Engineer: The target is a DUF6966 domain-containing protein from Actinomycetes.

Target sequence: MTDPDFDARLARLINSLDETVNLLLNHGESHWFKWATSCRAALHNNDAAAFDRALGAFGGMGTFNDLWILRVNGHAVEPDQESTVNERLTELRSLIWDDAMALRHELRASS

Starting minibinder: DEEERALEAVRAEARFKFGLDVEPGFEIVDLPDPDGEEDPFTIPIRIRLLKTGERLKFRGYFASPEMRDEIYETLRRIAERQRRRRR

Predicted starting complex, target first:
Amino acid sequence: MTDPDFDARLARLINSLDETVNLLLNHGESHWFKWATSCRAALHNNDAAAFDRALGAFGGMGTFNDLWILRVNGHAVEPDQESTVNERLTELRSLIWDDAMALRHELRASS
Amino acid sequence: DEEERALEAVRAEARFKFGLDVEPGFEIVDLPDPDGEEDPFTIPIRIRLLKTGERLKFRGYFASPEMRDEIYETLRRIAERQRRRRR
């Protein structure tokens, strides 16, 4: 794979996962922190299953899409920060989904 | 206040996930038994908004199983009180 668009998208996915790891750690969300670090490690190891692993978290109810960082749910966040933190988390979810989908599609089309 | 915390957890989920205001209140329609729940960090719940009758189904994620358990027990007591008042 020497497609510059593929490489740029992969780098963006890694950066999005890095930011997600830090966001989840900083706000005390250990359950999804473990998932995010697992996905990041798989990407760094050039594991072809990394994209499927990332996308598996975006299913129905009870998945990463249901996660909100809320003080009443025990997360380390102040009430005046909740909107900003969750807006960024929502952006990161969309970036991870879009990039993982596109990368998986390109990988499958090239095989 | 345990009850207020549990009610606020439901309000926050409705606001953030659906953009909905739950005032003046809600009725708990379904609160599954945790014995059948594999994920100790979540509470699946279905509510009905008193103002509109609209039903919402969602799953709250909690930072720890201890927080999840405290909120669940409080919601269960609220739901039981609501059922008794229907009579």
């Amino acid at each position: 794979m020497t497609d510059p668009d593929f490489d740029a998208r992969l780098a963006r996915l890694i950066n999005s996962l890095d930011e997600t790891v830090n966001l989840l750690l900083n706000h005390g969300e250990s359950h999804w922190f473990k998932w995010a670090t697992s996905c990041r490690a798989a990407l760094h190891n050039n594991d072809a299953a990394a994209f499927d692993r990332a996308l598996g978290a975006f299913g129905g109810m009870g998945t990463f899409n249901d996660l909100w960082i809320l003080r009443v749910n025990g997360h380390a966040v102040e009430p005046d920060q909740e909107s900003t933190v969750n807006e960024r988390l929502t952006e990161l979810r969309s970036l991870i989904w879009d990039d993982a989908m596109a990368l998986r599609h390109e990988l499958r089309a090239s095989s | 206040d345990e009850e207020e915390r549990a009610l606020e957890a439901v309000r926050a989920e409705a606001r953030f996930k659906f953009g909905l205001d739950v005032e003046p209140g809600f009725e708990i329609v379904d609160l599954p038994d945790p014995d059948g729940e594999e994920d100790p960090f979540t509470i699946p719940i279905r509510i009905r908004l008193l103002k509109t009758g609209e039903r919402l189904k969602f799953r709250g994620y909690f930072a720890s199983p201890e927080m999840r358990d405290e909120i669940y027990e409080t919601l269960r007591r609220i739901a039981e009180r609501q059922r008794r008042r229907r009579r």

Analyst: All structures and binding changes here come from computed predictions, not measurements.

Engineer: Trial 1 makes F16Y and F62Y in the binder. How does it compare with the starting design?

Analyst: It is predicted to do far worse. Binder F16, in helix 1, rests against target W68, L70 and E82, while binder F62, in strand 3, meets target N73. Each change adds only a hydroxyl, yet the variant cannot be placed reliably on the target, and neither can be blamed alone. The starting design remains the parent, the best so far on which each trial builds.

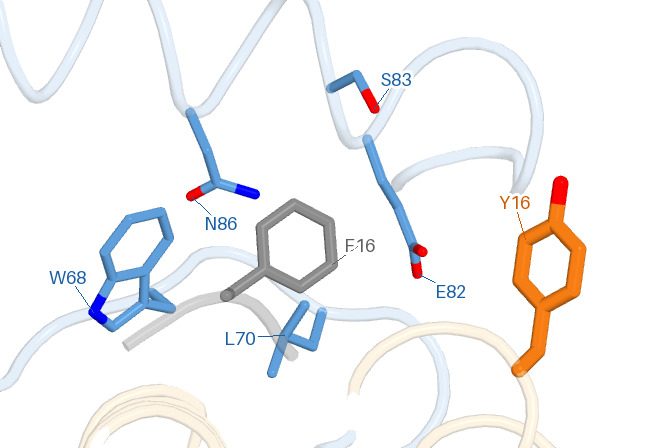
F16Y overlaid on the parent's pose, with the old side chain gray, the new one orange, and target W68, L70, E82, S83 and N86 blue. The close-ups each come from a single predicted structure, whose polar contacts are dashed; the text follows the consensus of the predictions, so the two can differ.

Engineer: What do F16R and F62L do to affinity in trial 2?

Analyst: They lower predicted affinity sharply. Both aromatic rings go, and no dependable binding arrangement emerges. Charged arginine seems a poor partner for target W68 and L70, though losing the ring beside target N73 may also matter.

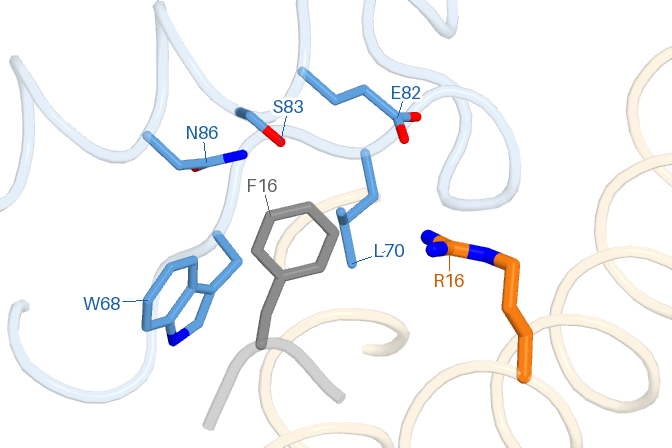
F16R overlaid on the parent's pose, near target W68, L70 and E82.

Engineer: Would you expect F58L, in trial 3, to loosen the binder's hold?

Analyst: No, the modelled hold is much tighter, and this becomes the parent. Either side chain at this strand 3 position only grazes target M61. Elsewhere, binder D39 gains a hydrogen bond to target H31, and binder R5 and F16 gain packing against target V72 and S83, respectively. Hydrogen bonds from binder E13 to target N73 and binder K17 to the target D66 backbone disappear. The benefit looks indirect, perhaps from how the binder settles around a smaller side chain.

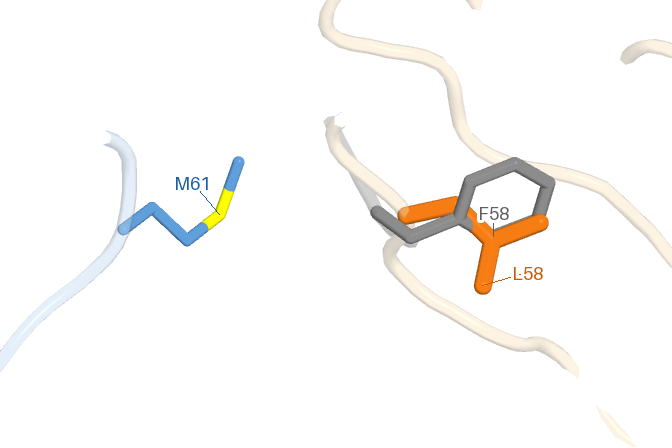
F58L beside target M61.

Engineer: Evaluate trial 4, F16K with R55Y, against that parent.

Analyst: It probably underperforms by a wide margin. Binder K16 still reaches target W68 and L70 but gives up E82, S83 and N86, and binder K17 slips off target W68. Binder position 55, in strand 3, has no lasting contact either way. The likelier cause is that a slender, charged chain cannot replace a broad ring, though the changes are not separated.

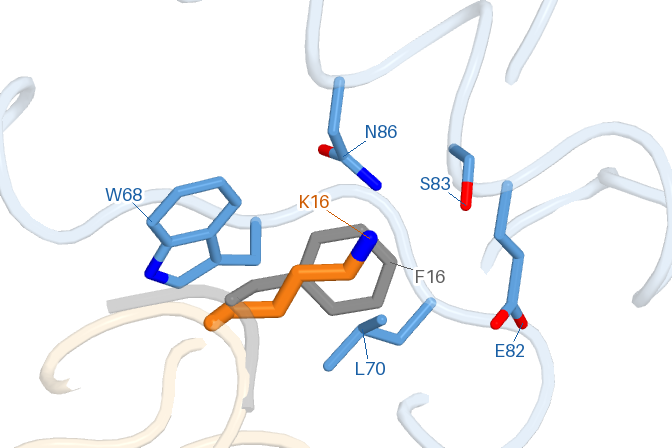
F16K among target W68, L70, E82, S83 and N86.

Engineer: What happens to affinity with K17Y and F41L in trial 5?

Analyst: Predicted affinity falls steeply. Binder position 17, in helix 1, trades its salt bridge to target D66 for a hydrogen bond while staying against W68. In strand 2, binder L41 still meets target H31, but binder D39 and Y61 lose their contacts with that histidine. Both the lost charge pairing and the thinner cover on H31 could contribute.

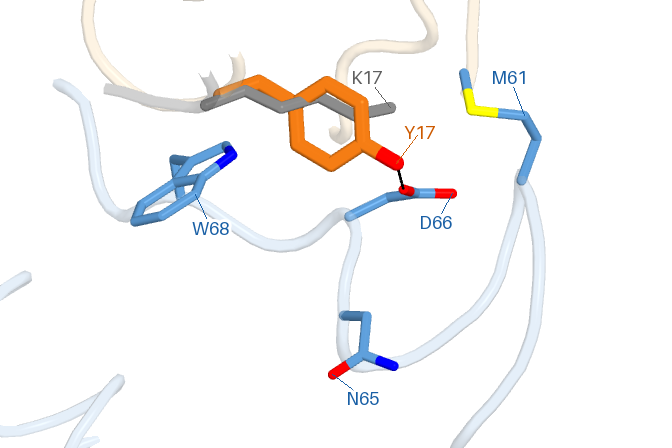
K17Y near target M61, N65, D66 and W68.

Engineer: Does E13V loosen the hold in trial 6?

Analyst: No, the expected hold is about the same, so the parent stays. Binder E13, in helix 1, only brushes target W68 and L70, and valine just brushes L70. Binder R59 gains a salt bridge to target D66 while binder A9 leaves target V72. Position 13 appears to bear little load.

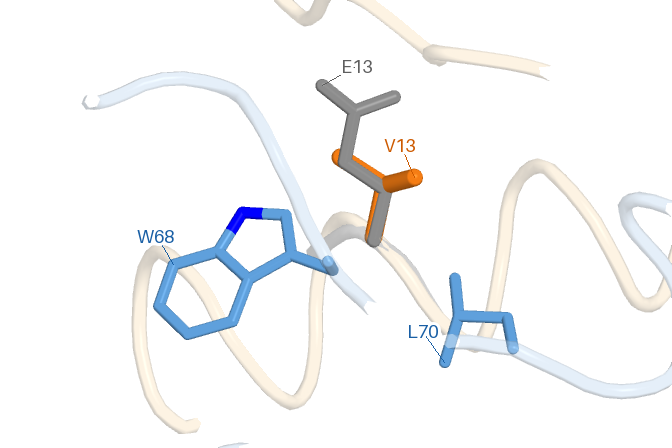
E13V beside target W68 and L70.

Engineer: How does trial 7, R59K with M67F, compare with the parent?

Analyst: It is predicted to fall far short. Binder R59, in strand 3, lies across target M61, G62 and D66, whereas lysine keeps only M61. In helix 2, binder F67 spreads from target N73 onto V72 and G74, but binder helix 1 loses contacts with target V72 and L70. Lysine may lack arginine's reach, or the bulky ring may crowd that helix away.

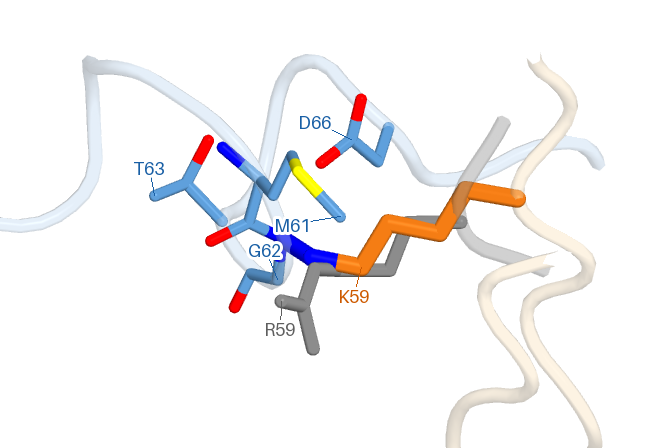
R59K near target M61, G62, T63 and D66.

Engineer: Trial 8 pairs F16R with F62M. What does that do to affinity?

Analyst: It greatly lowers computed affinity. The parent's rings cover the target's W68 and L70 patch and N73, while the variant's position is too uncertain to read contacts from. Flexible methionine at binder position 62 does not rescue a design carrying R16, any more than leucine does.

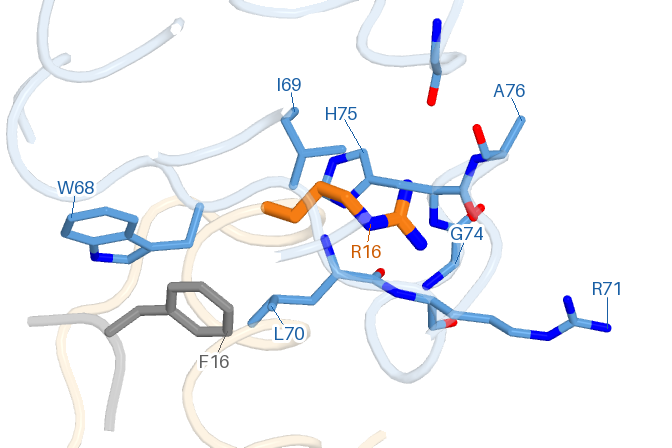
F16R overlaid on the parent's pose, with target residues including W68, I69, L70 and R71.

Engineer: Would A12L and M67V weaken the grip in trial 9?

Analyst: No, they strengthen it in the prediction, and both carry forward. Binder L12, in helix 1, meets target L70 as alanine does, but offers more hydrophobic surface. Binder V67 keeps target N73 and adds G74. Either could supply the gain, which comes despite binder A9 and K17 losing their packing against target V72 and W68, respectively.

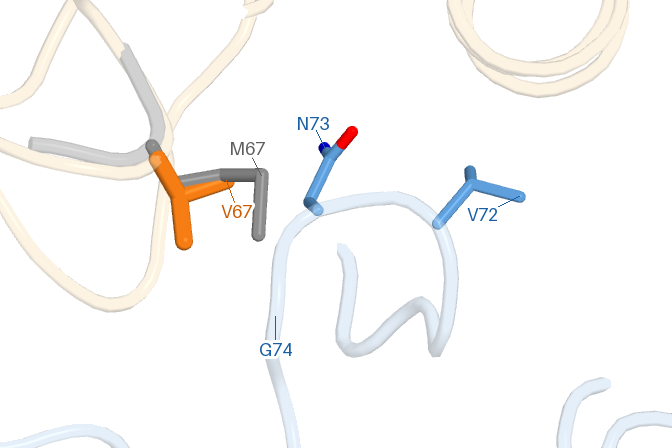
M67V beside target V72, N73 and G74.

Engineer: Assess E8D with F16H, trial 10, against the new parent.

Analyst: It probably underperforms. Binder E8, in helix 1, leans on target V72, which the shorter aspartate hardly reaches. Binder H16 keeps target W68 and N86 but loses L70, E82 and S83. Binder D39 and R59 also lose contacts with target H31 and D66. Both new side chains are smaller, so reduced packing is a plausible cause.

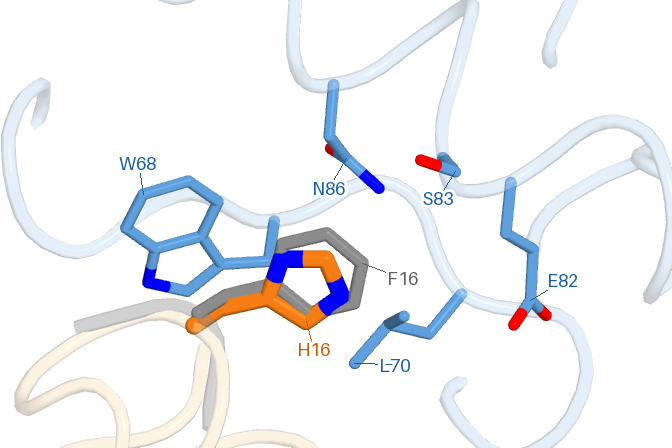
F16H among target W68, L70, E82, S83 and N86.

Engineer: How does affinity respond to F41N and V67Q in trial 11?

Analyst: It is predicted to drop. Binder F41 sits against target H31, while asparagine only skims S30 and H31. Binder Q67 retains target G74 but loses N73. Gains elsewhere, including binder A9 against target V72, do not make up the difference. One or both sites may prefer a nonpolar surface to an amide.

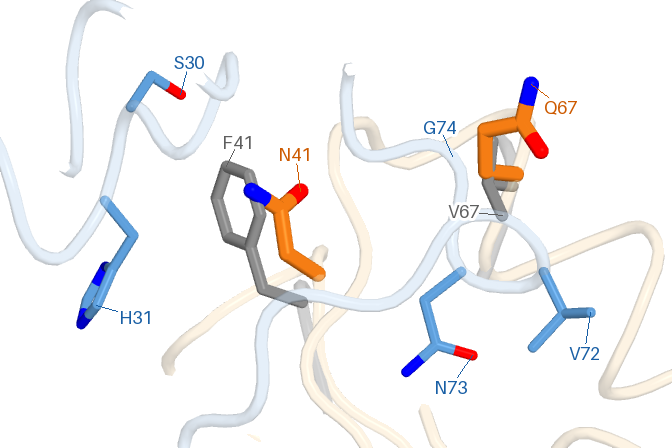
V67Q and F41N with target S30, H31, V72, N73 and G74.

Engineer: Would you expect A9T and L12I to loosen the hold in trial 12?

Analyst: Yes, the modelled hold loosens. In helix 1, binder A9 scarcely reaches target V72 and N73, whereas threonine hydrogen bonds to N73. Binder I12 keeps target L70 and adds V72. These contacts do not explain the loss. Both new residues branch at the beta carbon, which may suit this part of the helix poorly.

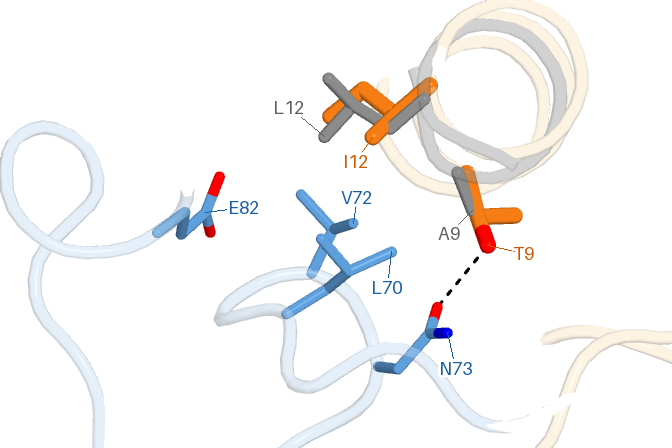
L12I and A9T near target L70, V72, N73 and E82.

Engineer: How does E54R measure up in trial 13?

Analyst: It probably matches the parent, and is not kept. Neither side chain at this strand 3 position stays in touch with the target, which may be why reversing the charge matters so little.

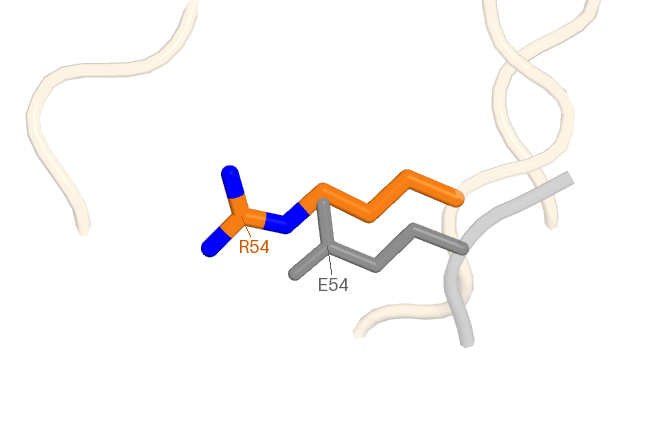
E54R, with no target residue close enough to draw.

Engineer: What do E8M and D39I do to affinity in trial 14?

Analyst: They cut predicted affinity heavily. Binder M8 preserves the contact with target V72. In a binder loop, I39 touches target H31 but cannot make aspartate's hydrogen bond. Binder F41 and Y61 also come off that histidine, and binder R59 stops packing against target D66. This suggests that D39 helps organize the area, though E8M could share the blame.

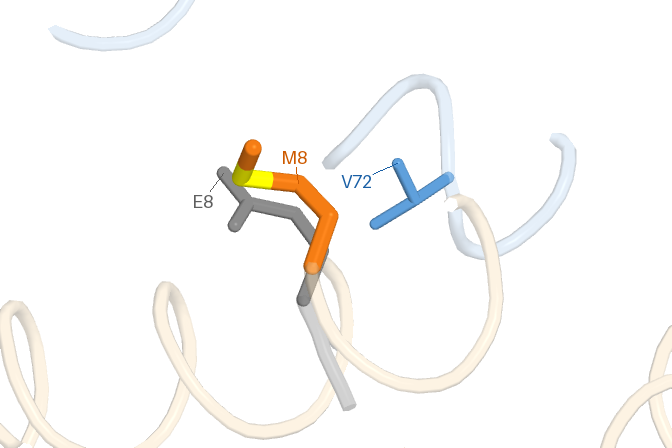
E8M beside target V72.

Engineer: Does L12T, in trial 15, weaken the grip?

Analyst: Yes, the computed grip is weaker. Threonine still touches target L70, and binder A9 regains target V72, so the contacts alone do not explain it. With only one change made, leucine is clearly preferred, plausibly because it is larger, more hydrophobic and better suited to a helix.

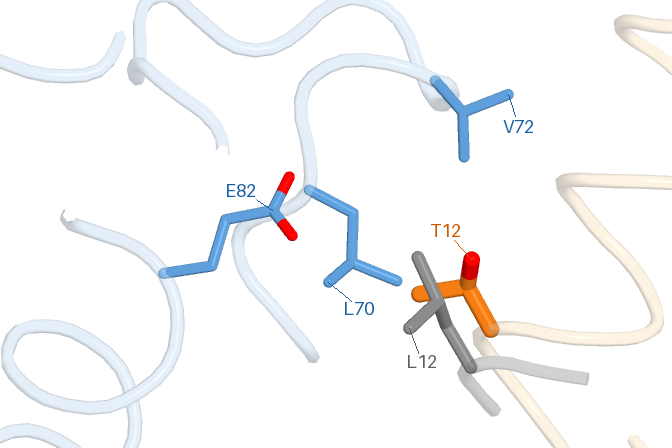
L12T near target L70, V72 and E82.

Engineer: Evaluate F41Y, trial 16, against the parent.

Analyst: It is predicted to perform about equally, so binder F41 stays. Both rings lie against target H31. Set beside the losing variants with leucine or asparagine here, this suggests that the ring is useful and the hydroxyl merely tolerated.

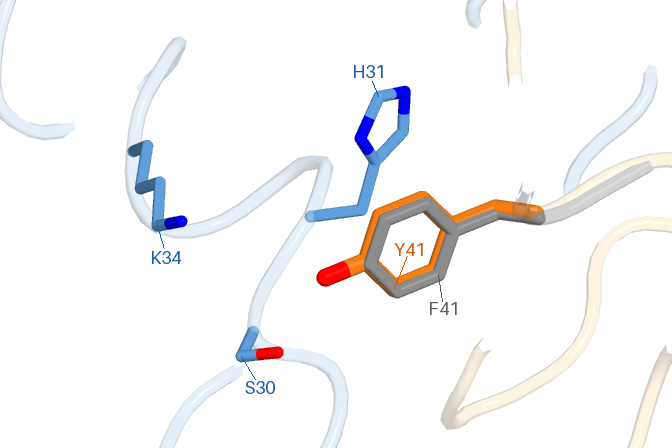
F41Y near target S30, H31 and K34.

Engineer: Trial 17 combines A9S and E13V. What happens to affinity?

Analyst: Predicted affinity rises, and both changes join the parent. Binder S9 turns a glancing contact into a hydrogen bond with target N73, while binder V13 only brushes target W68 and L70. E13V alone is neutral on an earlier parent, so serine is the likelier contributor. Threonine makes the same bond in trial 12, so that loss may stem from its branching or from L12I.

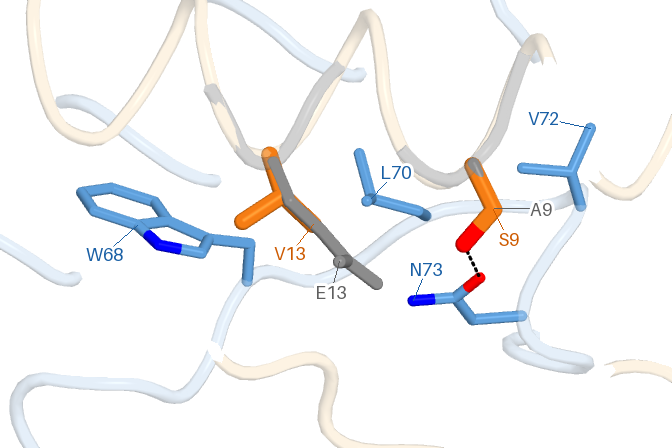
A9S and E13V with target W68, L70, V72 and N73.

Engineer: Would R5K and F62Y loosen the hold in trial 18?

Analyst: No, the expected hold is essentially unchanged, and the parent stands. In helix 1, binder K5 stays against target V72 but loses arginine's hydrogen bond to its backbone. Binder Y62 meets target N73 as phenylalanine does. That tolerance points to F16Y as the trouble in trial 1, although the parents differ.

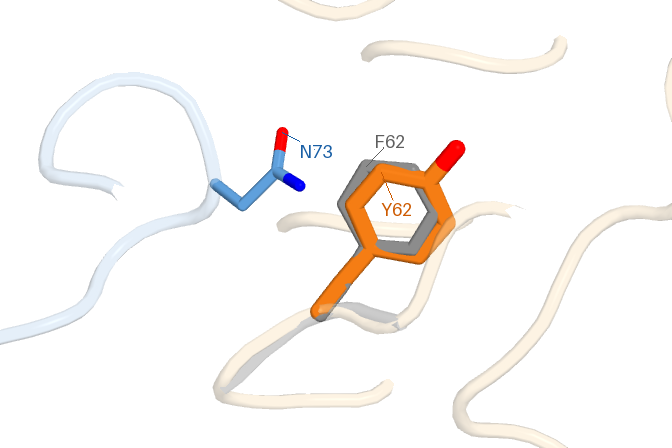
F62Y beside target N73.

Engineer: Which design comes out best overall?

Analyst: The one from trial 17, carrying A9S, A12L, E13V, F58L and M67V. It is predicted to bind far better than the start, with a confidently modelled interface.

Final sequence: DEEERALESVRLVARFKFGLDVEPGFEIVDLPDPDGEEDPFTIPIRIRLLKTGERLKLRGYFASPEVRDEIYETLRRIAERQRRRRR

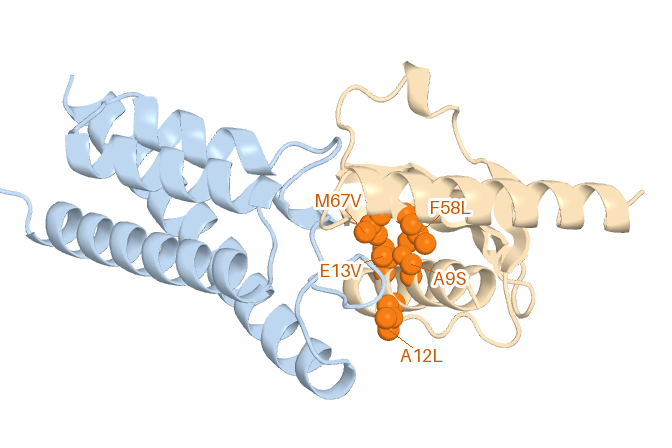
The whole final complex, with the target pale blue, the binder pale orange and the side chains that differ from the start as orange spheres.

Engineer: What does this target want from a binder?

Analyst: The predictions favor hydrophobic cover for target W68 and L70, with phenylalanine at binder position 16 and leucine at 12. Along target V72 to G74, they favor a small hydrogen-bonding serine at binder position 9, accompanied by R5, E8 and a compact V67. Target H31 appears to suit a hydrogen-bonding aspartate at binder position 39 and an aromatic ring at 41, while target D66 pairs with positively charged binder K17 and R59. Leucine at binder position 58 helps greatly despite little direct contact.

Binder Y61 spans target H31, W32, G62, D66 and L67, and binder Y61 and A63 both hydrogen bond through their backbones to target N73. They look central, but no trial varies them.

The predictions argue against polar or charged replacements for binder F16, beta-branched residues at 12, and giving up the partners of target H31 and D66. Much of that evidence comes from paired changes, so the blame on any one residue is often an inference.